Target, a HEPN domain-containing protein from Cequinquevirus (possibly a single domain of it): MKETVKVDYEKLMTNLVMAENLLEKAKKSLFYGDIGDNEVQMDKDDYNFALKYASKFILESIIENH

Starting antibody Fv, heavy and light variable domains: VH: QVQLVESGGGVVQPGRSLRLSCAASGFTFSDYAMHWVRQAPGKGLEWVALITNNGNYKYYSDSVKGRFTISRDNSKNTLYLQLKSLRPDDTAVYYCVGMTYDYRGLHLDHWGQGTLVTVSS VL: DIQMTQSPSSLSASIGDRVTITCRASRHVYDFLNWYQHKPGRAPKLLIYEATNLKAGVPSRFSGSGSGTDFTFTISSLQPEDFATYYCQQDLSKPYAFGGGTKVDIK

The predicted pose of the binder on its target:
Amino acid sequence: MKETVKVDYEKLMTNLVMAENLLEKAKKSLFYGDIGDNEVQMDKDDYNFALKYASKFILESIIENH
Amino acid sequence: QVQLVESGGGVVQPGRSLRLSCAASGFTFSDYAMHWVRQAPGKGLEWVALITNNGNYKYYSDSVKGRFTISRDNSKNTLYLQLKSLRPDDTAVYYCVGMTYDYRGLHLDHWGQGTLVTVSS
Amino acid sequence: DIQMTQSPSSLSASIGDRVTITCRASRHVYDFLNWYQHKPGRAPKLLIYEATNLKAGVPSRFSGSGSGTDFTFTISSLQPEDFATYYCQQDLSKPYAFGGGTKVDIK
Repeated sequence: MKETVKVDYEKLMTNLVMAENLLEKAKKSLFYGDIGDNEVQMDKDDYNFALKYASKFILESIIENH
Repeated sequence: QVQLVESGGGVVQPGRSLRLSCAASGFTFSDYAMHWVRQAPGKGLEWVALITNNGNYKYYSDSVKGRFTISRDNSKNTLYLQLKSLRPDDTAVYYCVGMTYDYRGLHLDHWGQGTLVTVSS
Repeated sequence: DIQMTQSPSSLSASIGDRVTITCRASRHVYDFLNWYQHKPGRAPKLLIYEATNLKAGVPSRFSGSGSGTDFTFTISSLQPEDFATYYCQQDLSKPYAFGGGTKVDIK
């Protein structure tokens, strides 16, 4: 059985695009970091920041569906 | 060296239109979502609108939805706010804001100097 | 929409006093709460983000505490340059509402 969800399209899309942008920045840091001994050299705070705020935009999207 | 410089404010009659601009420099403008925030005389700060980094998606406060349009031209490093059907309670200083969540662990909180819009008969 | 209730709306204090401002969200905002300083004729300035984190370059006399719905901003020893209006802002959910502001006047 398929259920429909009422969404604020612009609010949701702004959240998803902003989360996607932060995830892309985190991924780029992994690609351009120095990789050795199964470690990537990058600023720990920058990585954690990108993940936290990507998660925030995802959380905002979940909250809006209720 | 981040700079945001607003322009286009002025005195206009109710029902008229005005276009605000914000020239950005000192950072990669196309990487960041941009916001407008305003402050009416004697009042607090009010968040107005946001536009995504690529310009494709926008969100507005209820007070301006349907009357204001946020836009950007990334080739010109410029943010815009088109104000239509202006009312006296739209009178405010309008700030261009780069409220971005930079991956370097800091909120990139850059505000322009503001441009004054006065709506009066 | 999330309403931000800030108190007091104004206060007067002497240089050296401890100043406390409170902010309450109508809904749980986790730690997505910012504090700004705004002086007349200038742009607002971010002091504290994520409820408790001091932005680089901001004096250590400023601090923030709280999570969820109840937040506190403190100036441990008021200085002459702290004469300003202070705003909380939630940035969990659009619209990213500000509190009504607290004007701090020096006696």

The site was largely helical. In the starting design, the heavy CDR loops covered target D8 to M18, including the nonpolar M13, V17 and M18, and reached target D46, F49 and Y53. The light loops met the stretch from target K52 to E64, along with target K11, T14 and N15. Residues are numbered sequentially along each chain, not by an antibody scheme. All structures and effects described here came from computation, and none was measured in an experiment.

The first mutant, heavy Y101F + R104H, was predicted to be tolerated, and the starting design remained the incumbent, or best design so far. Heavy Y101 had rested against target F49 and Y53, whereas the phenylalanine lay against target L22, F49 and A50, suggesting that the hydroxyl was dispensable in this greasy patch. Heavy 104 only grazed target D46 as either residue.

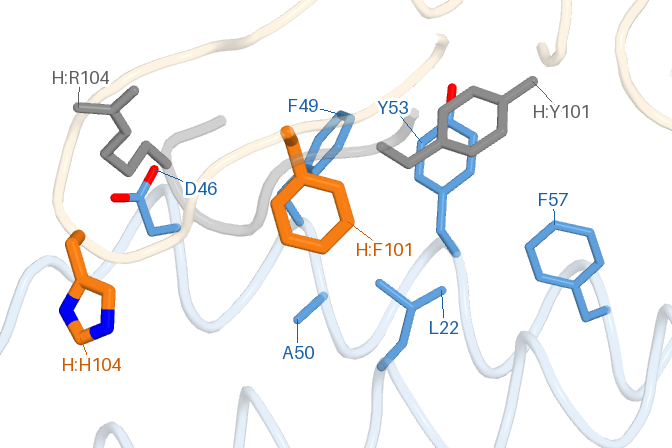
Heavy Y101F + R104H near target L22, D46, F49 and Y53, with old side chains in gray, new ones in orange and target residues in blue. In every panel, a dashed line is a polar contact in that particular model; some don't hold up in repeat predictions, and the text doesn't count them.

Heavy Y59E + light E50Q was predicted to bind worse and gave no reliable pose. Heavy Y59 had hydrogen-bonded to target D8 and lain against target K11, so glutamate may have placed a repelling charge near D8. Light E50 had formed a salt bridge with target K52, which neutral glutamine cannot do. Either edit could have been responsible.

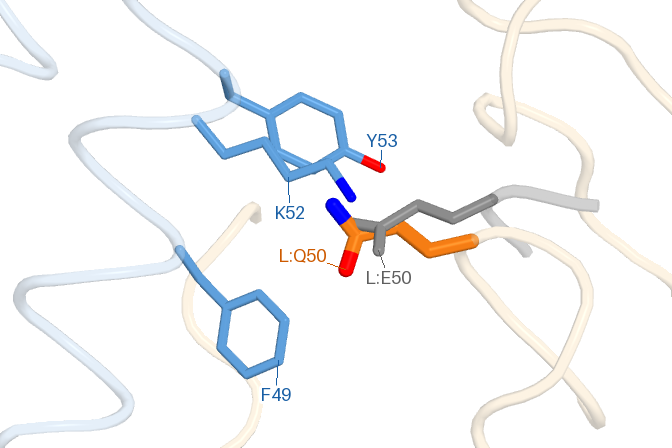
Light E50Q beside target F49, K52 and Y53.

Heavy A33I + Y57M + light Y30M left predicted binding about level and was not adopted. Heavy 33 still touched target M18, and light 30 still touched target L59. Methionine at heavy 57 kept the tyrosine's contacts with target M13, T14 and V17, exchanging Y9 for E10. A flexible nonpolar side chain could apparently cover this surface too, although neighboring heavy L50 and T52 lost contacts there.

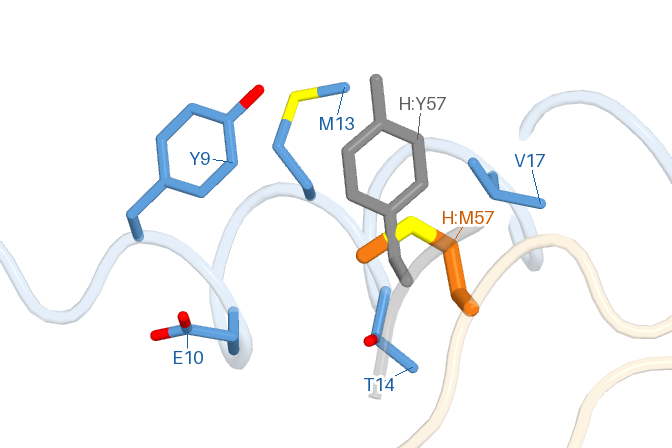
Heavy Y57M against target Y9, E10, M13, T14 and V17.

Heavy G105Y + light L92Y + S93R was predicted to be advantageous and became the incumbent. Light Y92 stayed on target K56 but lost target I63. Light R93 gave up the serine's hydrogen bond to target E64 and remained against target E60, where a positive charge may have been welcome. Heavy 105 had no lasting contact before or after, but in the same loop heavy Y101 reached target L22 and heavy D102 gained a salt bridge to target K25. A shift of that loop may have contributed.

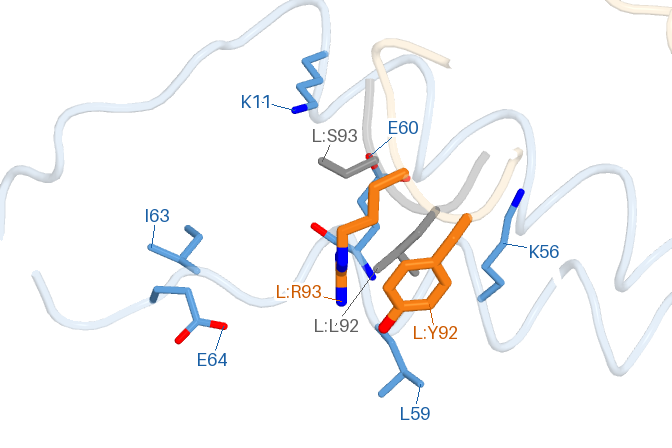
Light S93R + L92Y near target K56, E60, I63 and E64.

Heavy Y57M + Y59E + light F32E + Y92D was predicted to be severely damaging, with no dependable placement on the target. It stripped away aromatic rings, including light F32, which had lain across target K52, Y53 and K56, and light Y92, which had touched K56. Although acids can pair with lysines, they probably could not replace the broad surface that a ring offers to lysine's aliphatic stem.

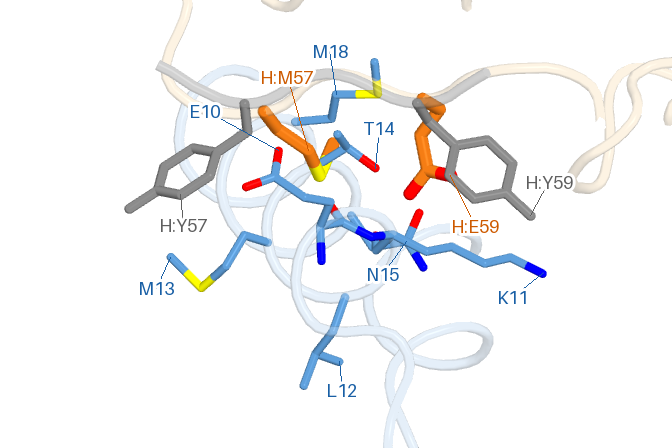
Heavy Y57M + Y59E, laid onto the earlier design's pose, near target E10, K11, M13 and T14.

Much worse binding was predicted for heavy Y57V + D102T + light D91S, whose pose was also uncertain. Valine may have been too short to span target Y9, M13, T14 and V17 as heavy Y57 had. Threonine removed the charge that paired heavy 102 with target K25, though it also relieved a close approach to the acidic target D46. Light D91 had bonded to target K56 through backbone, and serine removed a negative charge near that lysine.

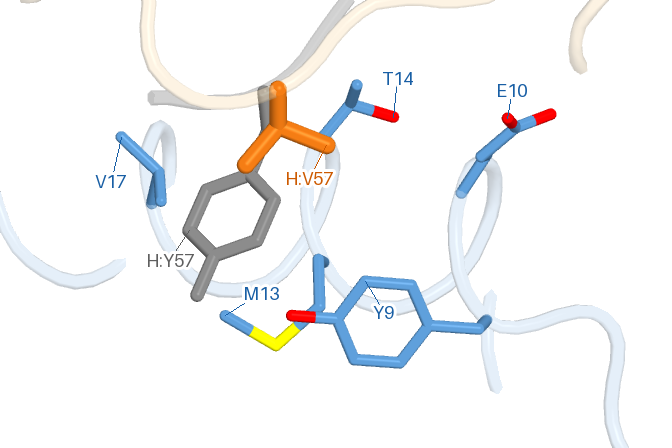
Heavy Y57V near target Y9, M13, T14 and V17.

Heavy T52S + light D31E + Y96L was predicted to be strongly damaging and could not be placed with confidence. Serine lacked the methyl group of heavy T52, which had sat on target T14 and V17. Glutamate kept the charge of light D31 but may have been too long for its salt bridge with target K52. Light Y96 had only brushed target K56 and F57. These contacts did not readily explain so large a loss.

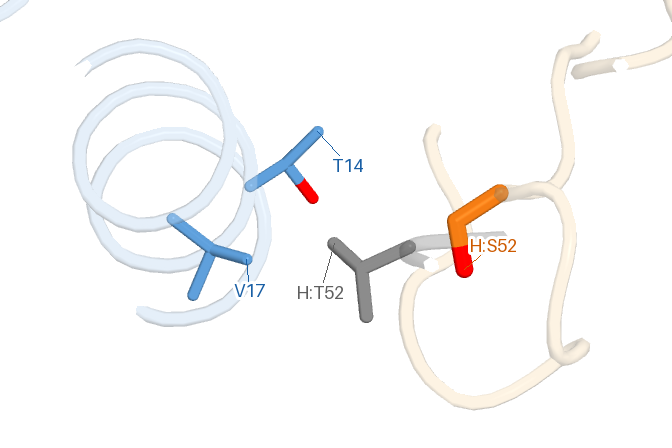
Heavy T52S beside target T14 and V17.

Heavy Y59V + D102G + light Y96W was predicted to bind worse, again without a settled pose. Valine removed the ring that had lain on target K11, and glycine removed the salt bridge to target K25 while possibly loosening heavy CDR3. Tryptophan added bulk near target K56 and F57.

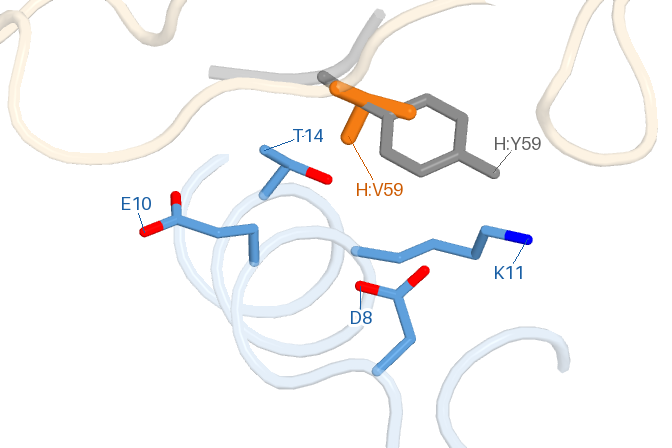
Heavy Y59V near target D8, E10, K11 and T14.

Heavy T52L + light Y96W was predicted to be tolerated, without displacing the incumbent. Leucine kept target T14 and V17 and extended to M18, and tryptophan settled against target F57. Against these gains, heavy L50 lost target M18 and heavy N53 lost a hydrogen bond to target N21. Since light Y96W was accommodated here, the heavy edits were the likelier cause of the preceding loss.

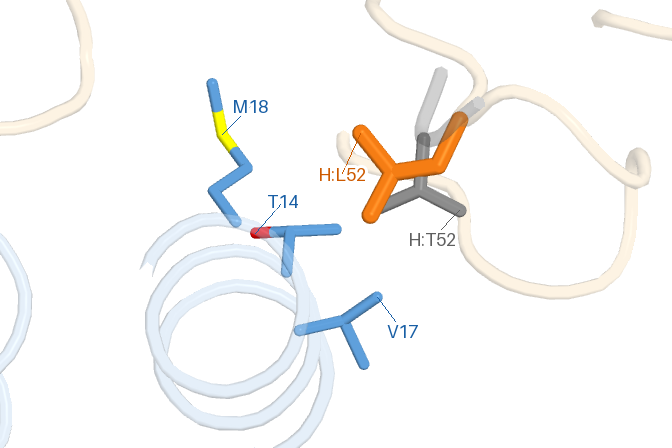
Heavy T52L against target T14, V17 and M18.

For heavy Y59R + Y103E, the prediction was worse binding and no trustworthy pose. Arginine put a positive charge where heavy Y59 had lain on target K11. Glutamate replaced a ring that had covered target D45, D46 and F49, bringing an acid toward acidic residues. Repulsion was plausible at either position.

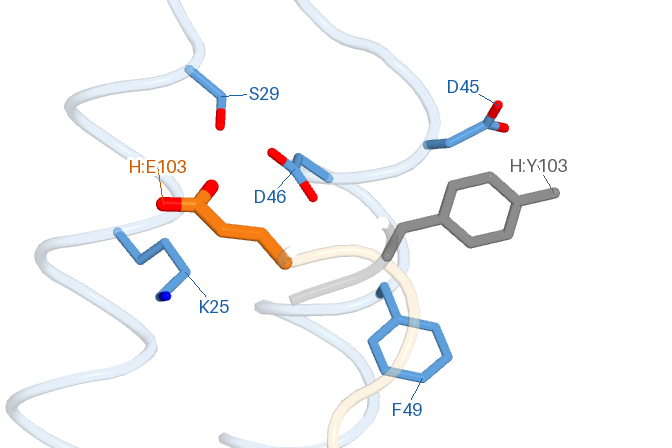
Heavy Y103E, laid onto the earlier design's pose, near target K25, D45, D46 and F49.

Heavy T52L + light Y30D was predicted to bind better and was carried forward. Leucine again added target M18 to T14 and V17, consistent with a nonpolar patch that had room for more than threonine, and heavy Y59 gained target E10. Light 30 made no persistent contact as tyrosine or aspartate. Because heavy T52L had given no net gain alongside light Y96W, the improvement could not be assigned to leucine alone.

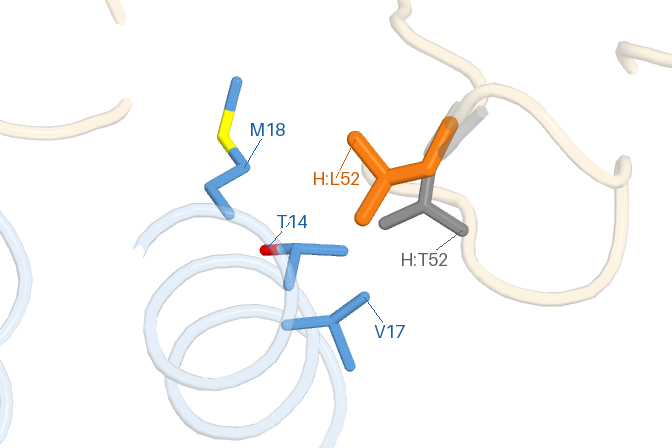
Heavy T52L with target T14, V17 and M18.

Heavy L52V + Y59H + D102E + light Y96V was predicted to be damaging. The shorter valine at heavy 52 lost target M18, and histidine at heavy 59 kept target K11 but lost E10. Heavy E102 no longer formed the salt bridge to target K25, and adjacent heavy Y103 left target D45, D46 and F49. Light V96 made no stable contact. Similar chemistry with a different reach thus appeared to fit less well.

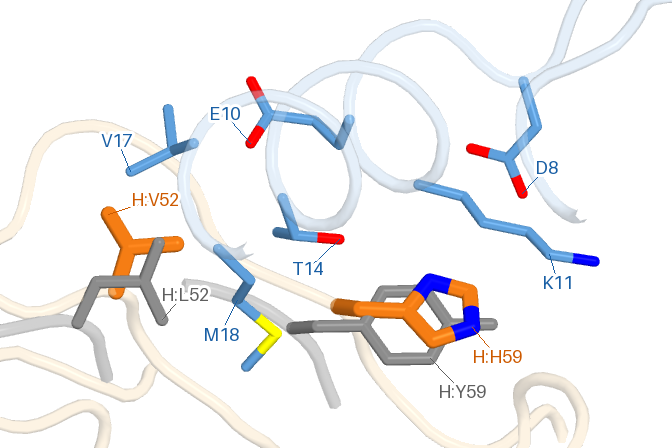
Heavy Y59H + L52V near target E10, K11, T14, V17 and M18.

Light Y49S + D91Y was predicted to bind far worse. Tyrosine at light 91 kept the backbone hydrogen bond to target K56 and added a hydrogen bond and packing with target Y53, but heavy Y101 lost target L22 and heavy Y103 lost target D45. Framework residue light 49 had no consistent target contact in either form. Losing the acid near target K56, or disturbing support for heavy CDR3, may have outweighed the new contacts.

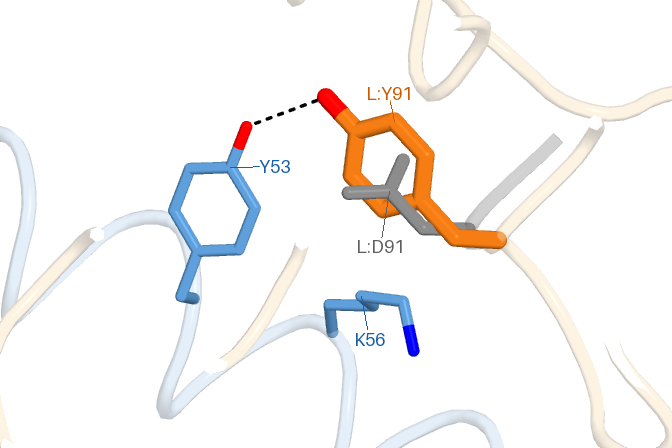
Light D91Y beside target Y53 and K56.

Heavy N56K + M99T + Y103E + H107A was predicted to be advantageous and replaced the incumbent. Heavy 56, 99 and 107 had no regular target contact before or after. Heavy E103 gave up the tyrosine's hold on target D45 and D46 and only skimmed F49, while heavy D102 lost both its salt bridge to target K25 and its closeness to D46. Heavy Y101 gained target N21 and a backbone hydrogen bond to K25, and heavy K65 paired with target D8. Heavy CDR3 appeared to have rearranged. The result also cast suspicion on heavy Y59R in the earlier mutant containing heavy Y103E, although the background differed.

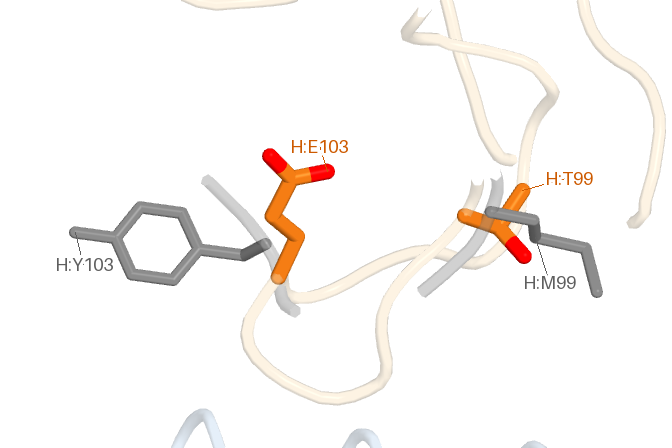
Heavy Y103E + M99T, with the old binder laid onto the new pose and no target residue close enough to be drawn.

Better binding was predicted for light N53R + Y96P, and both edits were kept. Light 53 did not engage the target as either residue, and proline gave up the tyrosine's marginal contact with target K56 and F57. Heavy Y101 gained a hydrogen bond to target N21. Proline may have stiffened light CDR3, but the contacts left the gain largely unexplained.

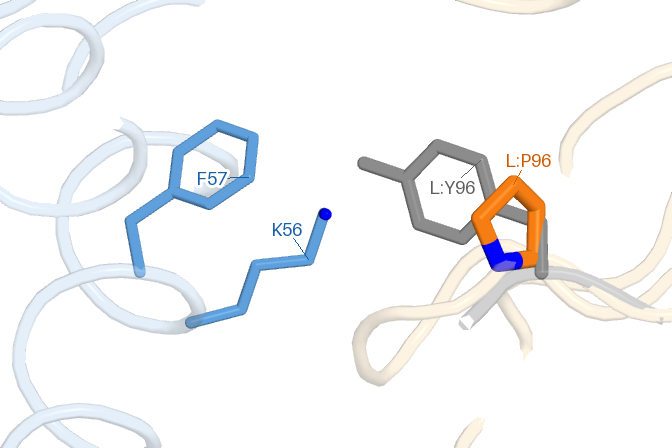
Light Y96P near target K56 and F57.

This mutant was the best overall, with a confidently modelled interface and far better predicted binding than the start. It carried heavy T52L + N56K + M99T + Y103E + G105Y + H107A and light Y30D + N53R + L92Y + S93R + Y96P.

Final sequence: VH: QVQLVESGGGVVQPGRSLRLSCAASGFTFSDYAMHWVRQAPGKGLEWVALILNNGKYKYYSDSVKGRFTISRDNSKNTLYLQLKSLRPDDTAVYYCVGTTYDERYLALDHWGQGTLVTVSS VL: DIQMTQSPSSLSASIGDRVTITCRASRHVDDFLNWYQHKPGRAPKLLIYEATRLKAGVPSRFSGSGSGTDFTFTISSLQPEDFATYYCQQDYRKPPAFGGGTKVDIK

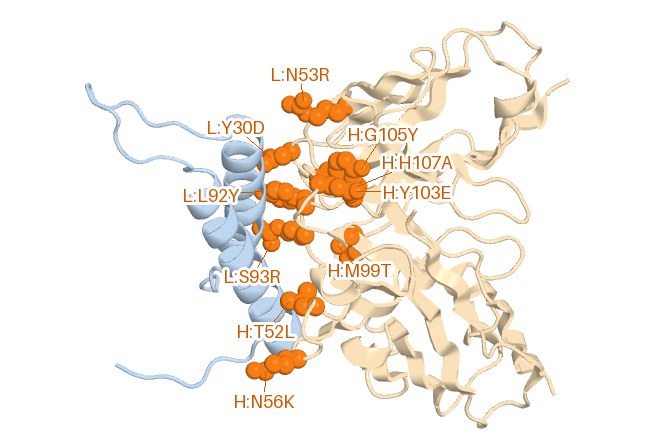
The whole final complex, with the target in pale blue, the binder in pale orange and side chains that differ from the start as orange spheres.

Overall, the predictions favored nonpolar coverage of the target's helices, bordered by complementary charges. Target M13, T14, V17 and M18 suited leucine at heavy 52 and a large side chain at heavy 57. Target E10 and K11 suited tyrosine at heavy 59, and target N21 and L22 accommodated an aromatic residue at heavy 101. In the final model, heavy L106 covered target F49, Y53 and F57, while light F32 lay across target K52, Y53 and K56. The acids light D31 and E50 paired with target K52, and light D91 with target K56. Basic residues met the acidic sites: heavy R104 at target D43, D45 and D46, heavy K65 at target D8, and light R93 at target E60. Light K94 added hydrogen bonds to target K11, N15 and E60.

The predictions disfavored every mutant that replaced heavy Y59 or light D91, as well as those with short side chains such as serine or valine at heavy 52 or 57, or with altered acids opposite target K52. Mutants replacing heavy D102 also fared worse, although its salt bridge was not retained in the best design. Every edit was tested in combination, so these preferences remained inferences. Several favored edits lay at positions that did not touch the target, suggesting that loop shape mattered alongside direct contact.